Client: What is the target, and where is its site?

Consultant: It is a Rho-binding antiterminator from Cyanophyceae. The site spans several strands and their neighboring loops, mixing hydrophobic and charged side chains. Every structure and binding effect discussed here is computed rather than measured.

Client: The target sequence is: MDDYRLVDCGFHDQLEALSTLRQTCQITYRNVVKESVAEELVEVRTQIIDVYAANKADFLKLSDGTEIRLDRLLSVDGKPICFTQA

The starting antibody Fv is: VH: QVQLVQSGAEVKKPGASVKLSCKASGYTFTNSLFNWVRQAPGQGLEWIGRIDPFDGETSYAQKFQGRATLTADESTSTAYMELSSLRSEDTAVYFCARRLLGTEPGIREYWGQGTLVTVSS VL: DIQMTQSPSSLSASVGDRVTITCRASQSIEIFLNWYQQKPGKAPKLLIYAASFLGSGVPSRFSGSGSGTDFTLTISSLQPEDFATYYCQQFFEPPWTFGQGTKVEIK

Predicted complex (target, then binder):
Amino acid sequence: MDDYRLVDCGFHDQLEALSTLRQTCQITYRNVVKESVAEELVEVRTQIIDVYAANKADFLKLSDGTEIRLDRLLSVDGKPICFTQA
Amino acid sequence: QVQLVQSGAEVKKPGASVKLSCKASGYTFTNSLFNWVRQAPGQGLEWIGRIDPFDGETSYAQKFQGRATLTADESTSTAYMELSSLRSEDTAVYFCARRLLGTEPGIREYWGQGTLVTVSS
Amino acid sequence: DIQMTQSPSSLSASVGDRVTITCRASQSIEIFLNWYQQKPGKAPKLLIYAASFLGSGVPSRFSGSGSGTDFTLTISSLQPEDFATYYCQQFFEPPWTFGQGTKVEIK
């Protein structure tokens, strides 16, 4: 299991607000190709329907059922994901 | 046939305003952000701002805050950029750009052809 | 504002050469850096997103690497259509600033 990097509390709160309001947003995220360590980028306009914690990581669930570990995000509505400072 | 067709060249005097248009077709108007970027003759690129046509939310470079206004009109599928209090330093080609979003992997970015704005002293 | 400094400002190369362009940020921008190609009289074209991901339809001879403050665009075997000006752009924090550009010319 690869290391999980914590997302900044303020950015996490923004994701929860988008989820609560069912606002559509533009999301860019890294999708792991199943048979390799290669990643490909996916960019969609969608709704976040849940933000939850599992296995010591935080996750997004999208309206199409896609689940994304928060540190796989690159941007939401053109703003880059923000991580906690070391 | 995703297209961004920008309005024609403009010649303005210092102190005037200009309103540029970027007509989108071939892709859902509200589905992705519009970015505006300019390039002065012989120089590099400069980001002005962006607008989400879905809800009209905008973000501007501080340099343009108060002078640039981005708007979007879904009924005509057109994004607009207005720049006020023009100076000769505002002479540039102005571009609009957007992403084509979808379920296919990869980042697709489309640009308009650019609009030359000349501010004559 | 985050300053982006490219090196070199220009270079001359022959078809088939390996070309390397660097971009340095004035503070860490993690991986939030794009590369663009621009030919005279044309709009920029996205080559690389987020340091290393090729844009759609971009030939595999282009690659990007780096994180933090130092980034590299590499063209493994220069082709005639690659003579252009290349820009890096950060999207870590607004305003999304660009490097000054690197002009790649035929030798």

How do they meet?

Consultant: Numbering is sequential along each chain. HC and LC mark the binder's heavy and light chains, and unmarked residues are the target's. CDR-H3 runs along the strand from Leu41 to Arg45, the other heavy loops reach Gln26, Arg45 and Asp77, and the light chain covers Leu41, Leu74 and Pro80.

Client: Round one puts asparagine in place of HC Arg99, histidine in place of HC Pro105 and arginine in place of LC Trp96. What happens?

Consultant: Predicted affinity falls sharply, and no reliable pose emerges. In CDR-H3, HC Arg99 starts out salt-bridged to Glu43 and HC Pro105 rests on Glu40, while LC Trp96 grazes Gly78 and Pro80. Losing the charge pair may matter, but no edit is isolated.

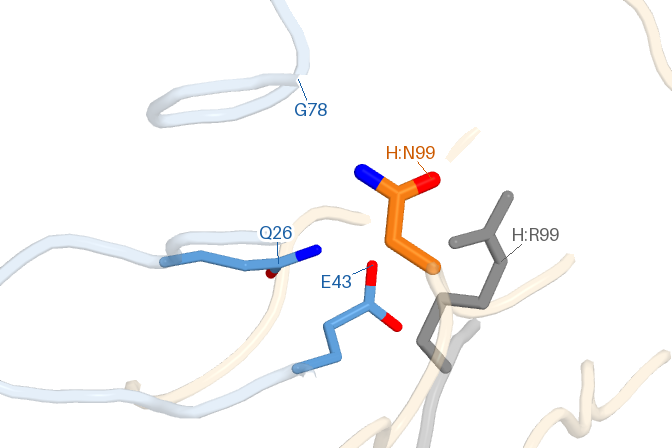
Asparagine (new, orange) in place of HC Arg99 (old, gray), overlaid on the earlier pose beside target Gln26, Glu43 and Gly78 (blue). Only one of the repeated predictions is pictured each time, with dashes for its possible hydrogen bonds; the text counts only contacts that most of the models share.

Client: What about phenylalanine in place of HC Leu33, glycine in place of HC Pro105 and tyrosine in place of LC Phe53?

Consultant: By the model, binding is far less likely, with no dependable pose. HC Leu33 in CDR-H1 originally fits against Gln26 and Asp77, and LC Phe53 in CDR-L2 against Arg30 and Leu41. Larger side chains might crowd those spots, and glycine might loosen CDR-H3.

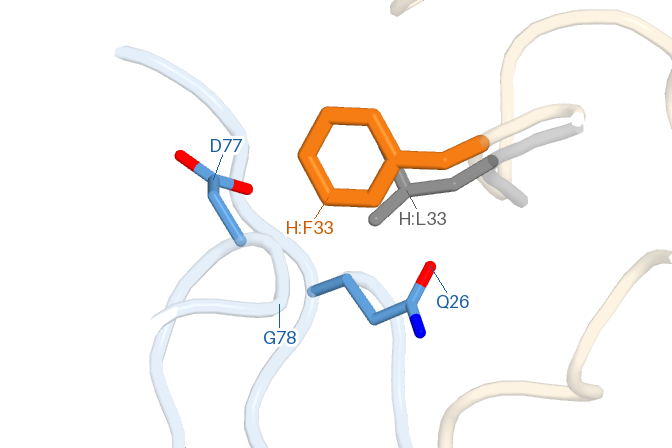
Phenylalanine in place of HC Leu33, overlaid on the earlier pose near target Gln26, Asp77 and Gly78.

Client: Round three has tyrosine in place of HC Arg50 and tryptophan in place of LC Phe91.

Consultant: Predicted affinity rises, making this the running best. In CDR-L3, phenylalanine only brushes Pro80, whereas the broader tryptophan lies against Ser75 and Pro80. In CDR-H2, tyrosine gives up arginine's hydrogen bonds to the Asp77 and Gly78 backbone. The added packing plausibly outweighs that loss.

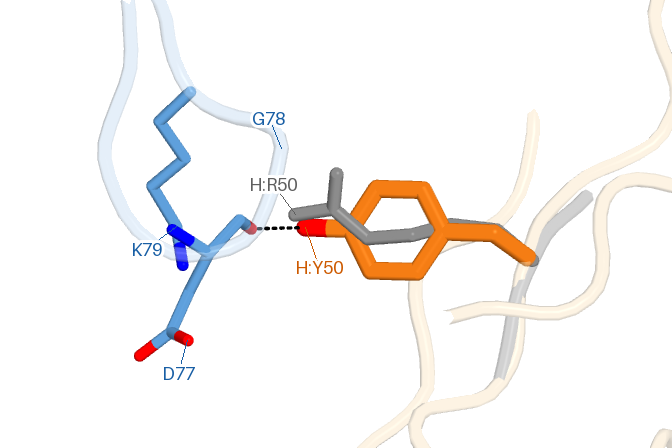
Tyrosine in place of HC Arg50, with target Asp77, Gly78 and Lys79.

Client: And arginine in place of HC Tyr50, alanine in place of HC Thr103 and tyrosine in place of LC Trp91?

Consultant: Predicted affinity drops steeply, and the pose becomes uncertain. HC Tyr50 only skims Asp77 and Lys79, and HC Thr103 has no stable partner, so suspicion falls on losing tryptophan's packing against Ser75 and Pro80.

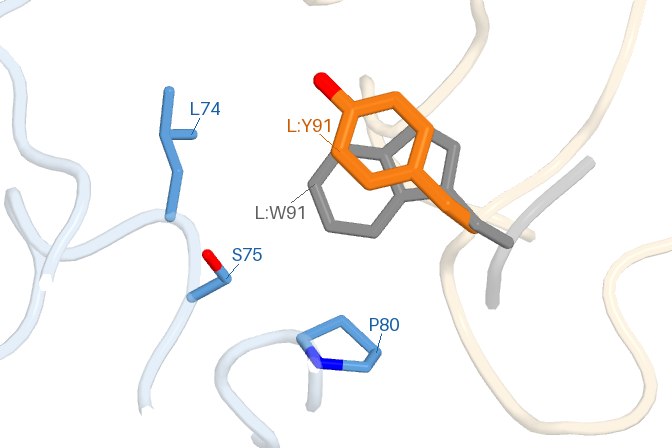
Tyrosine in place of LC Trp91, overlaid on the earlier pose near target Leu74, Ser75 and Pro80.

Client: Round five puts isoleucine in place of HC Leu101, valine in place of LC Glu30 and tyrosine in place of LC Phe32.

Consultant: This design is less likely to bind, by the model. Leucine contacts Gln26, Glu43, Val44 and Arg45; isoleucine, branching nearer the backbone, keeps Gln26 and Glu43. In CDR-L1, valine forfeits a salt bridge to Arg5, though tyrosine hydrogen-bonds to the Leu74 backbone. The binder shifts, and HC Asp52 loses its salt bridge to Arg45.

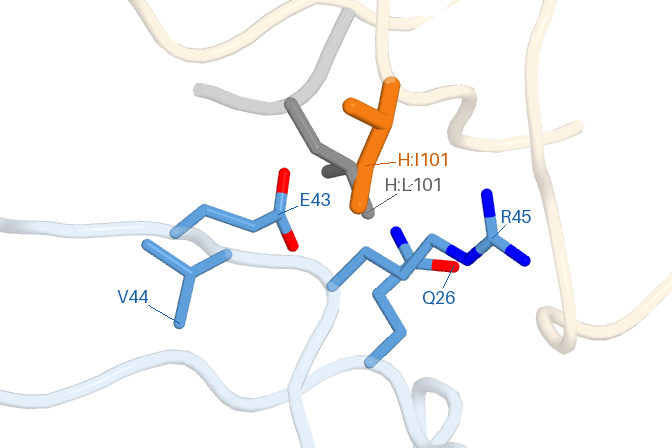
Isoleucine in place of HC Leu101, with target Gln26, Glu43, Val44 and Arg45.

Client: Suppose isoleucine in place of HC Leu101 comes with glutamate in place of HC Phe54?

Consultant: Predicted affinity stays about level, and the running best stands. Glutamate trades phenylalanine's packing on Thr24 and Arg45 for a hydrogen bond to Gln23. The pose moves again, parting HC Asp52 from Arg45, but isoleucine keeps Val44 and gains a backbone hydrogen bond to Gln26. The gains may offset the losses.

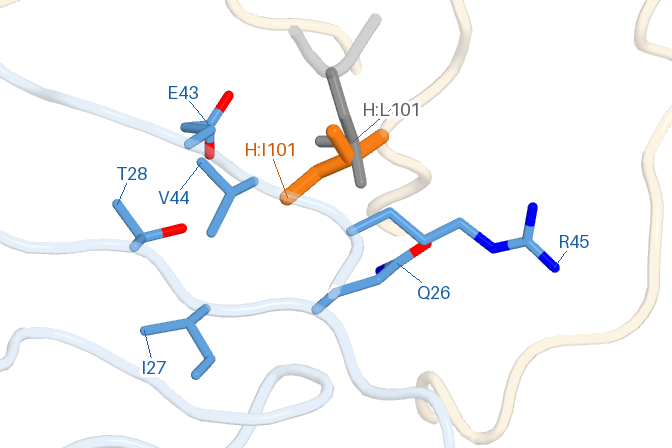
Isoleucine in place of HC Leu101, with target Gln26, Thr28, Glu43, Val44 and Arg45.

Client: Round seven stays within CDR-H3: proline in place of HC Leu101, isoleucine in place of HC Gly102 and asparagine in place of HC Gly106.

Consultant: There is a large fall in predicted affinity. The backbone hydrogen bonds from HC Gly102 to Glu43 and from HC Gly106 to Leu41 disappear, and proline retains only Gln26. The stiffer, bulkier loop probably cannot lie along the strand.

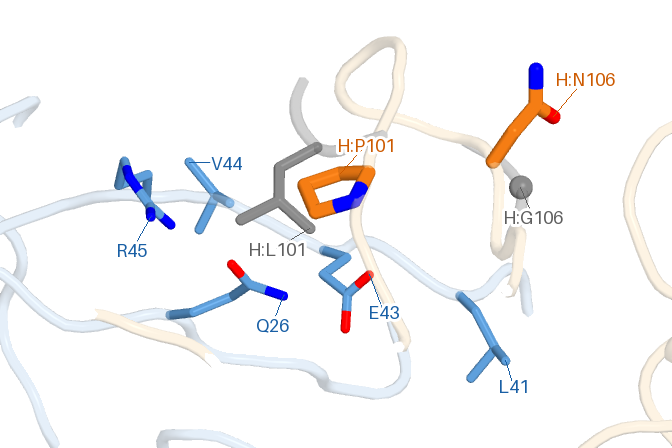
Proline in place of HC Leu101 and asparagine in place of HC Gly106, with target Gln26, Leu41 and Glu43.

Client: How about aspartate in place of HC Asn31, glycine in place of HC Pro105 and tyrosine in place of LC Phe53?

Consultant: The model makes binding much less likely. Aspartate forms a salt bridge with Arg45, where asparagine offers a backbone hydrogen bond. However, glycine loses Glu40, tyrosine loses Arg30, and the bridge from HC Arg99 to Glu43 breaks. The new charge pair apparently cannot make up for that.

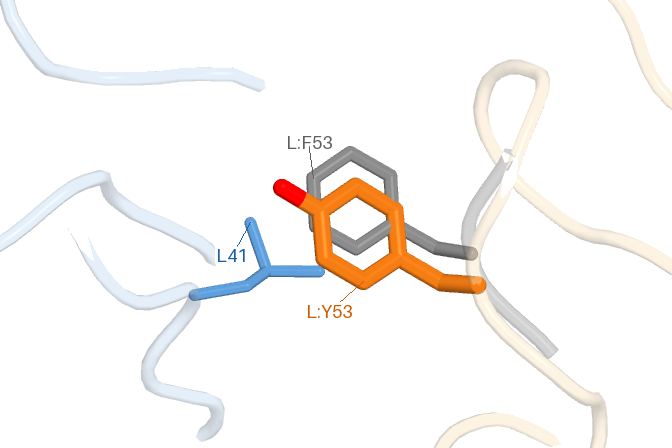
Tyrosine in place of LC Phe53 beside target Leu41, with the old binder overlaid on the new pose.

Client: Round nine has leucine in place of HC Ser32, asparagine in place of HC Arg99 and asparagine in place of LC Phe53.

Consultant: Predicted affinity falls. Leucine settles against Gln26 and Asp77, where serine makes only glancing contacts, but HC Asn99 exchanges the Glu43 salt bridge for a hydrogen bond to Gln26, and LC Asn53 loses Arg30. The shifted pose also breaks the bridge to Arg45, which likely adds to the cost.

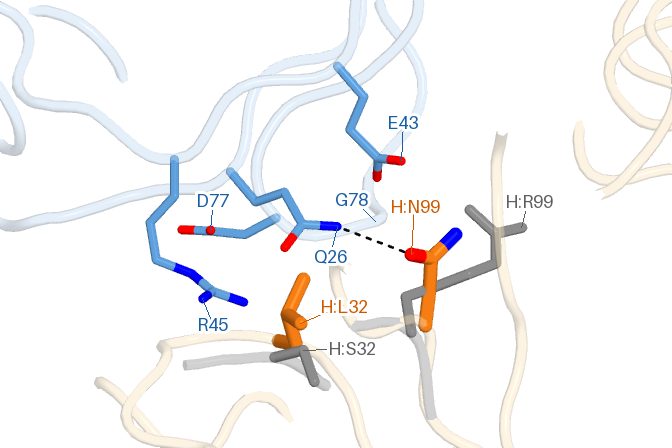
Leucine in place of HC Ser32 and asparagine in place of HC Arg99 near target Gln26, Glu43 and Asp77, with the old binder overlaid on the new pose.

Client: What of threonine in place of HC Asp55, serine in place of HC Gly102 and leucine in place of LC Trp96?

Consultant: Binding is more likely, by the model, and all three edits join the running best. Serine preserves the backbone bond to Glu43, threonine newly grazes Gln23 and Thr24, and leucine drops a faint contact with Gly78. HC Glu57 gains a salt bridge to Lys79, so the benefit may be indirect.

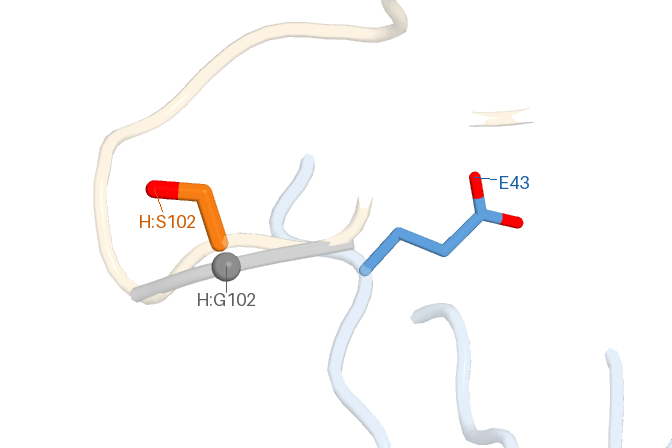
Serine in place of HC Gly102, with target Glu43.

Client: Round eleven puts serine in place of LC Glu30, phenylalanine in place of LC Trp91 and phenylalanine in place of LC Pro94.

Consultant: Predicted affinity falls a long way, leaving no trustworthy pose. Of the replaced residues, only LC Trp91 sits firmly on the target. Yet the starting design docks with phenylalanine there, so the other edits may contribute, perhaps by reshaping CDR-L3.

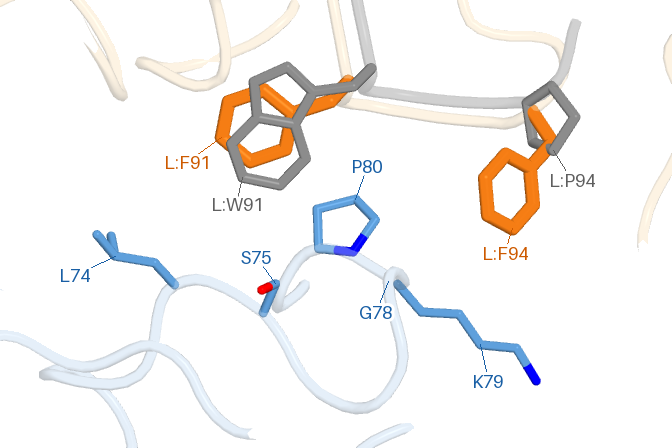
Phenylalanine in place of both LC Trp91 and LC Pro94, with target Ser75, Gly78, Lys79 and Pro80.

Client: And alanine in place of HC Ser32, arginine in place of HC Tyr50 and phenylalanine in place of LC Tyr49?

Consultant: Predicted affinity rises, and this becomes the running best. Arginine regains its hydrogen bond to the Gly78 backbone, and HC Leu33 again meets Asp77, both plausible contributors. Alanine grazes Gln26 as serine does, while LC Phe49, in the framework, keeps Thr28 and Leu41 but releases Leu74.

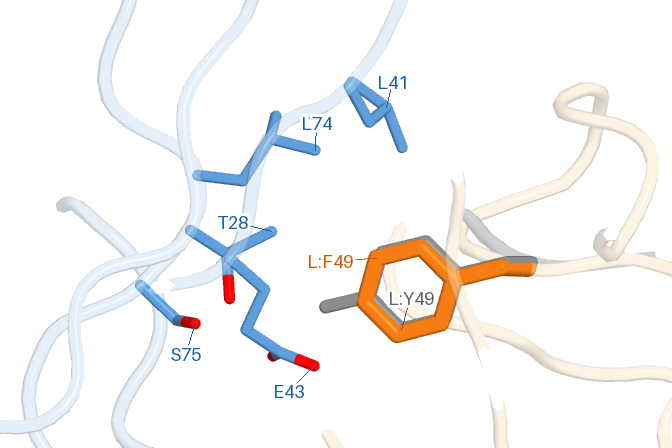
Phenylalanine in place of LC Tyr49, with target Thr28, Leu41 and Leu74.

Client: Round thirteen has tyrosine in place of HC Asn31 and tryptophan in place of HC Thr103.

Consultant: By the model, it is far less likely to bind. Tyrosine keeps the backbone bond to Arg45 and adds packing there, while tryptophan loses only threonine's light touch on Val42 and Val44. The contacts do not explain so large a fall.

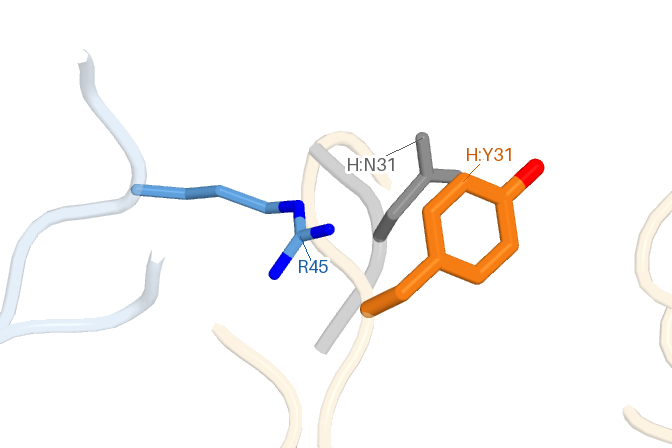
Tyrosine in place of HC Asn31, with target Arg45.

Client: What follows from serine in place of HC Ala32, lysine in place of HC Glu57 and asparagine in place of HC Thr103?

Consultant: Predicted affinity is essentially unchanged, so the running best stays. Serine still brushes Gln26, asparagine finds no lasting partner, and lysine loses the Lys79 salt bridge. That bridge may be dispensable, or new packing elsewhere, such as LC Phe53 against Arg30, may compensate.

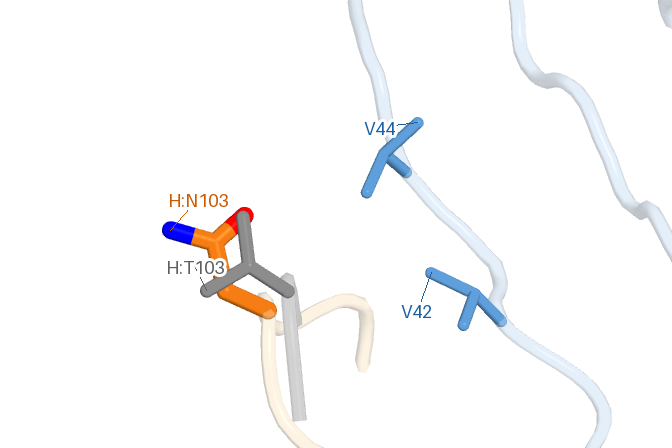
Asparagine in place of HC Thr103, with target Val42 and Val44.

Client: Round fifteen puts leucine in place of HC Asp52, phenylalanine in place of HC Leu101 and asparagine in place of HC Gly106.

Consultant: Predicted affinity plunges, and the binder cannot be placed with confidence. The edits remove Arg45's acidic partner, enlarge the side chain lying on Glu43 and Val44, and replace the glycine bonded to Leu41. Any of these could be responsible.

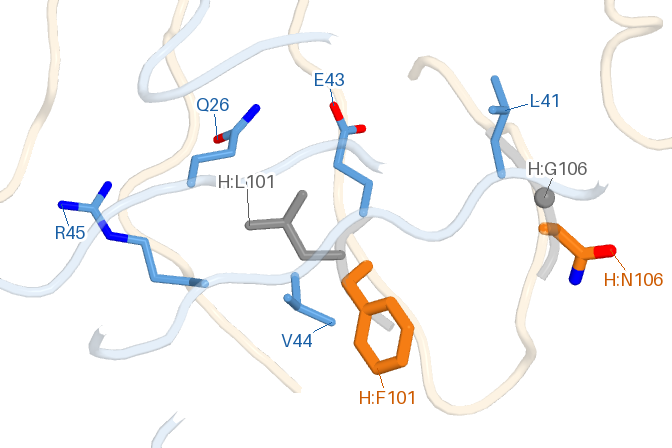
Phenylalanine in place of HC Leu101 and asparagine in place of HC Gly106, overlaid on the earlier pose near target Leu41, Glu43 and Arg45.

Client: And lysine in place of HC Asn31 with serine in place of HC Arg99?

Consultant: Binding becomes much less likely, by the model. Serine hydrogen-bonds to Glu43 but lacks arginine's charge and packing. Lysine loses the backbone bond to Arg45, whose positive charge may repel it.

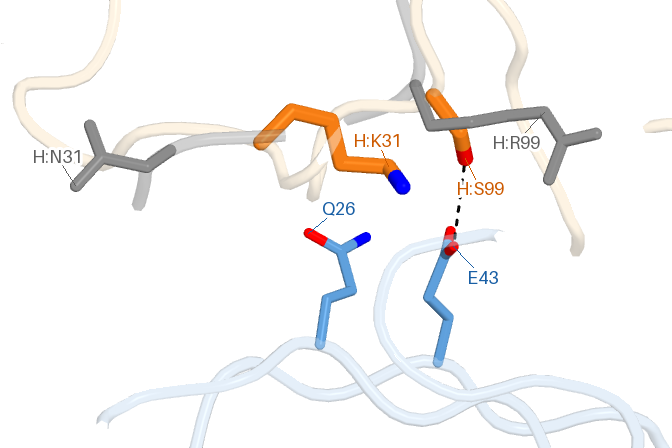
Lysine in place of HC Asn31 and serine in place of HC Arg99 near target Gln26 and Glu43, with the old binder overlaid on the new pose.

Client: Which design is best overall?

Consultant: The one from round twelve, with predicted affinity far above the start and a confidently modelled interface. It carries HC Ala32, HC Thr55, HC Ser102, LC Phe49, LC Trp91 and LC Leu96, with HC Arg50 restored.

Its sequence is: VH: QVQLVQSGAEVKKPGASVKLSCKASGYTFTNALFNWVRQAPGQGLEWIGRIDPFTGETSYAQKFQGRATLTADESTSTAYMELSSLRSEDTAVYFCARRLLSTEPGIREYWGQGTLVTVSS VL: DIQMTQSPSSLSASVGDRVTITCRASQSIEIFLNWYQQKPGKAPKLLIFAASFLGSGVPSRFSGSGSGTDFTLTISSLQPEDFATYYCQQWFEPPLTFGQGTKVEIK

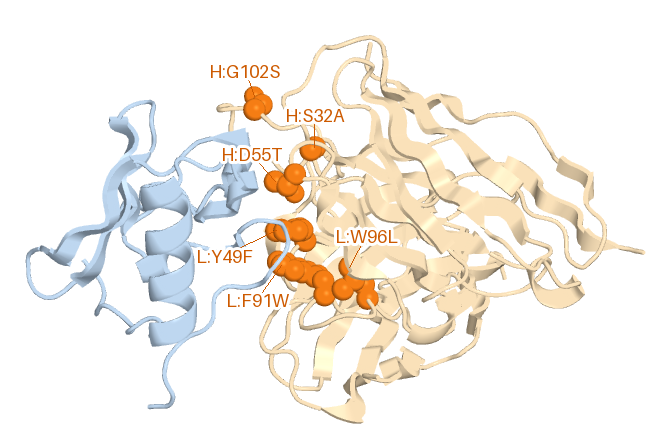
The whole final complex, with the target pale blue, the binder pale orange and side chains that differ from the start as orange spheres.

Client: So what does this target want from a binder?

Consultant: The predictions favor a CDR-H3 that pairs with the backbone of Leu41 and Glu43 through small residues, HC Gly106 and serine or glycine at HC position 102, with HC Leu101 and HC Pro105 packing alongside. They favor opposite charges, HC Arg99 for Glu43 and HC Asp52 for Arg45, and a hydrogen-bond donor, HC Arg50, for the Gly78 backbone. Around these go hydrophobic side chains: HC Leu33 on Gln26, LC Phe49 and LC Phe53 on Leu41, and the broad LC Trp91 on Ser75 and Pro80.

They disfavor designs that remove the charge facing Glu43, add bulk where CDR-H3 meets the strand, replace HC Pro105 or shrink LC Trp91. Because every round combines edits, each preference remains an inference.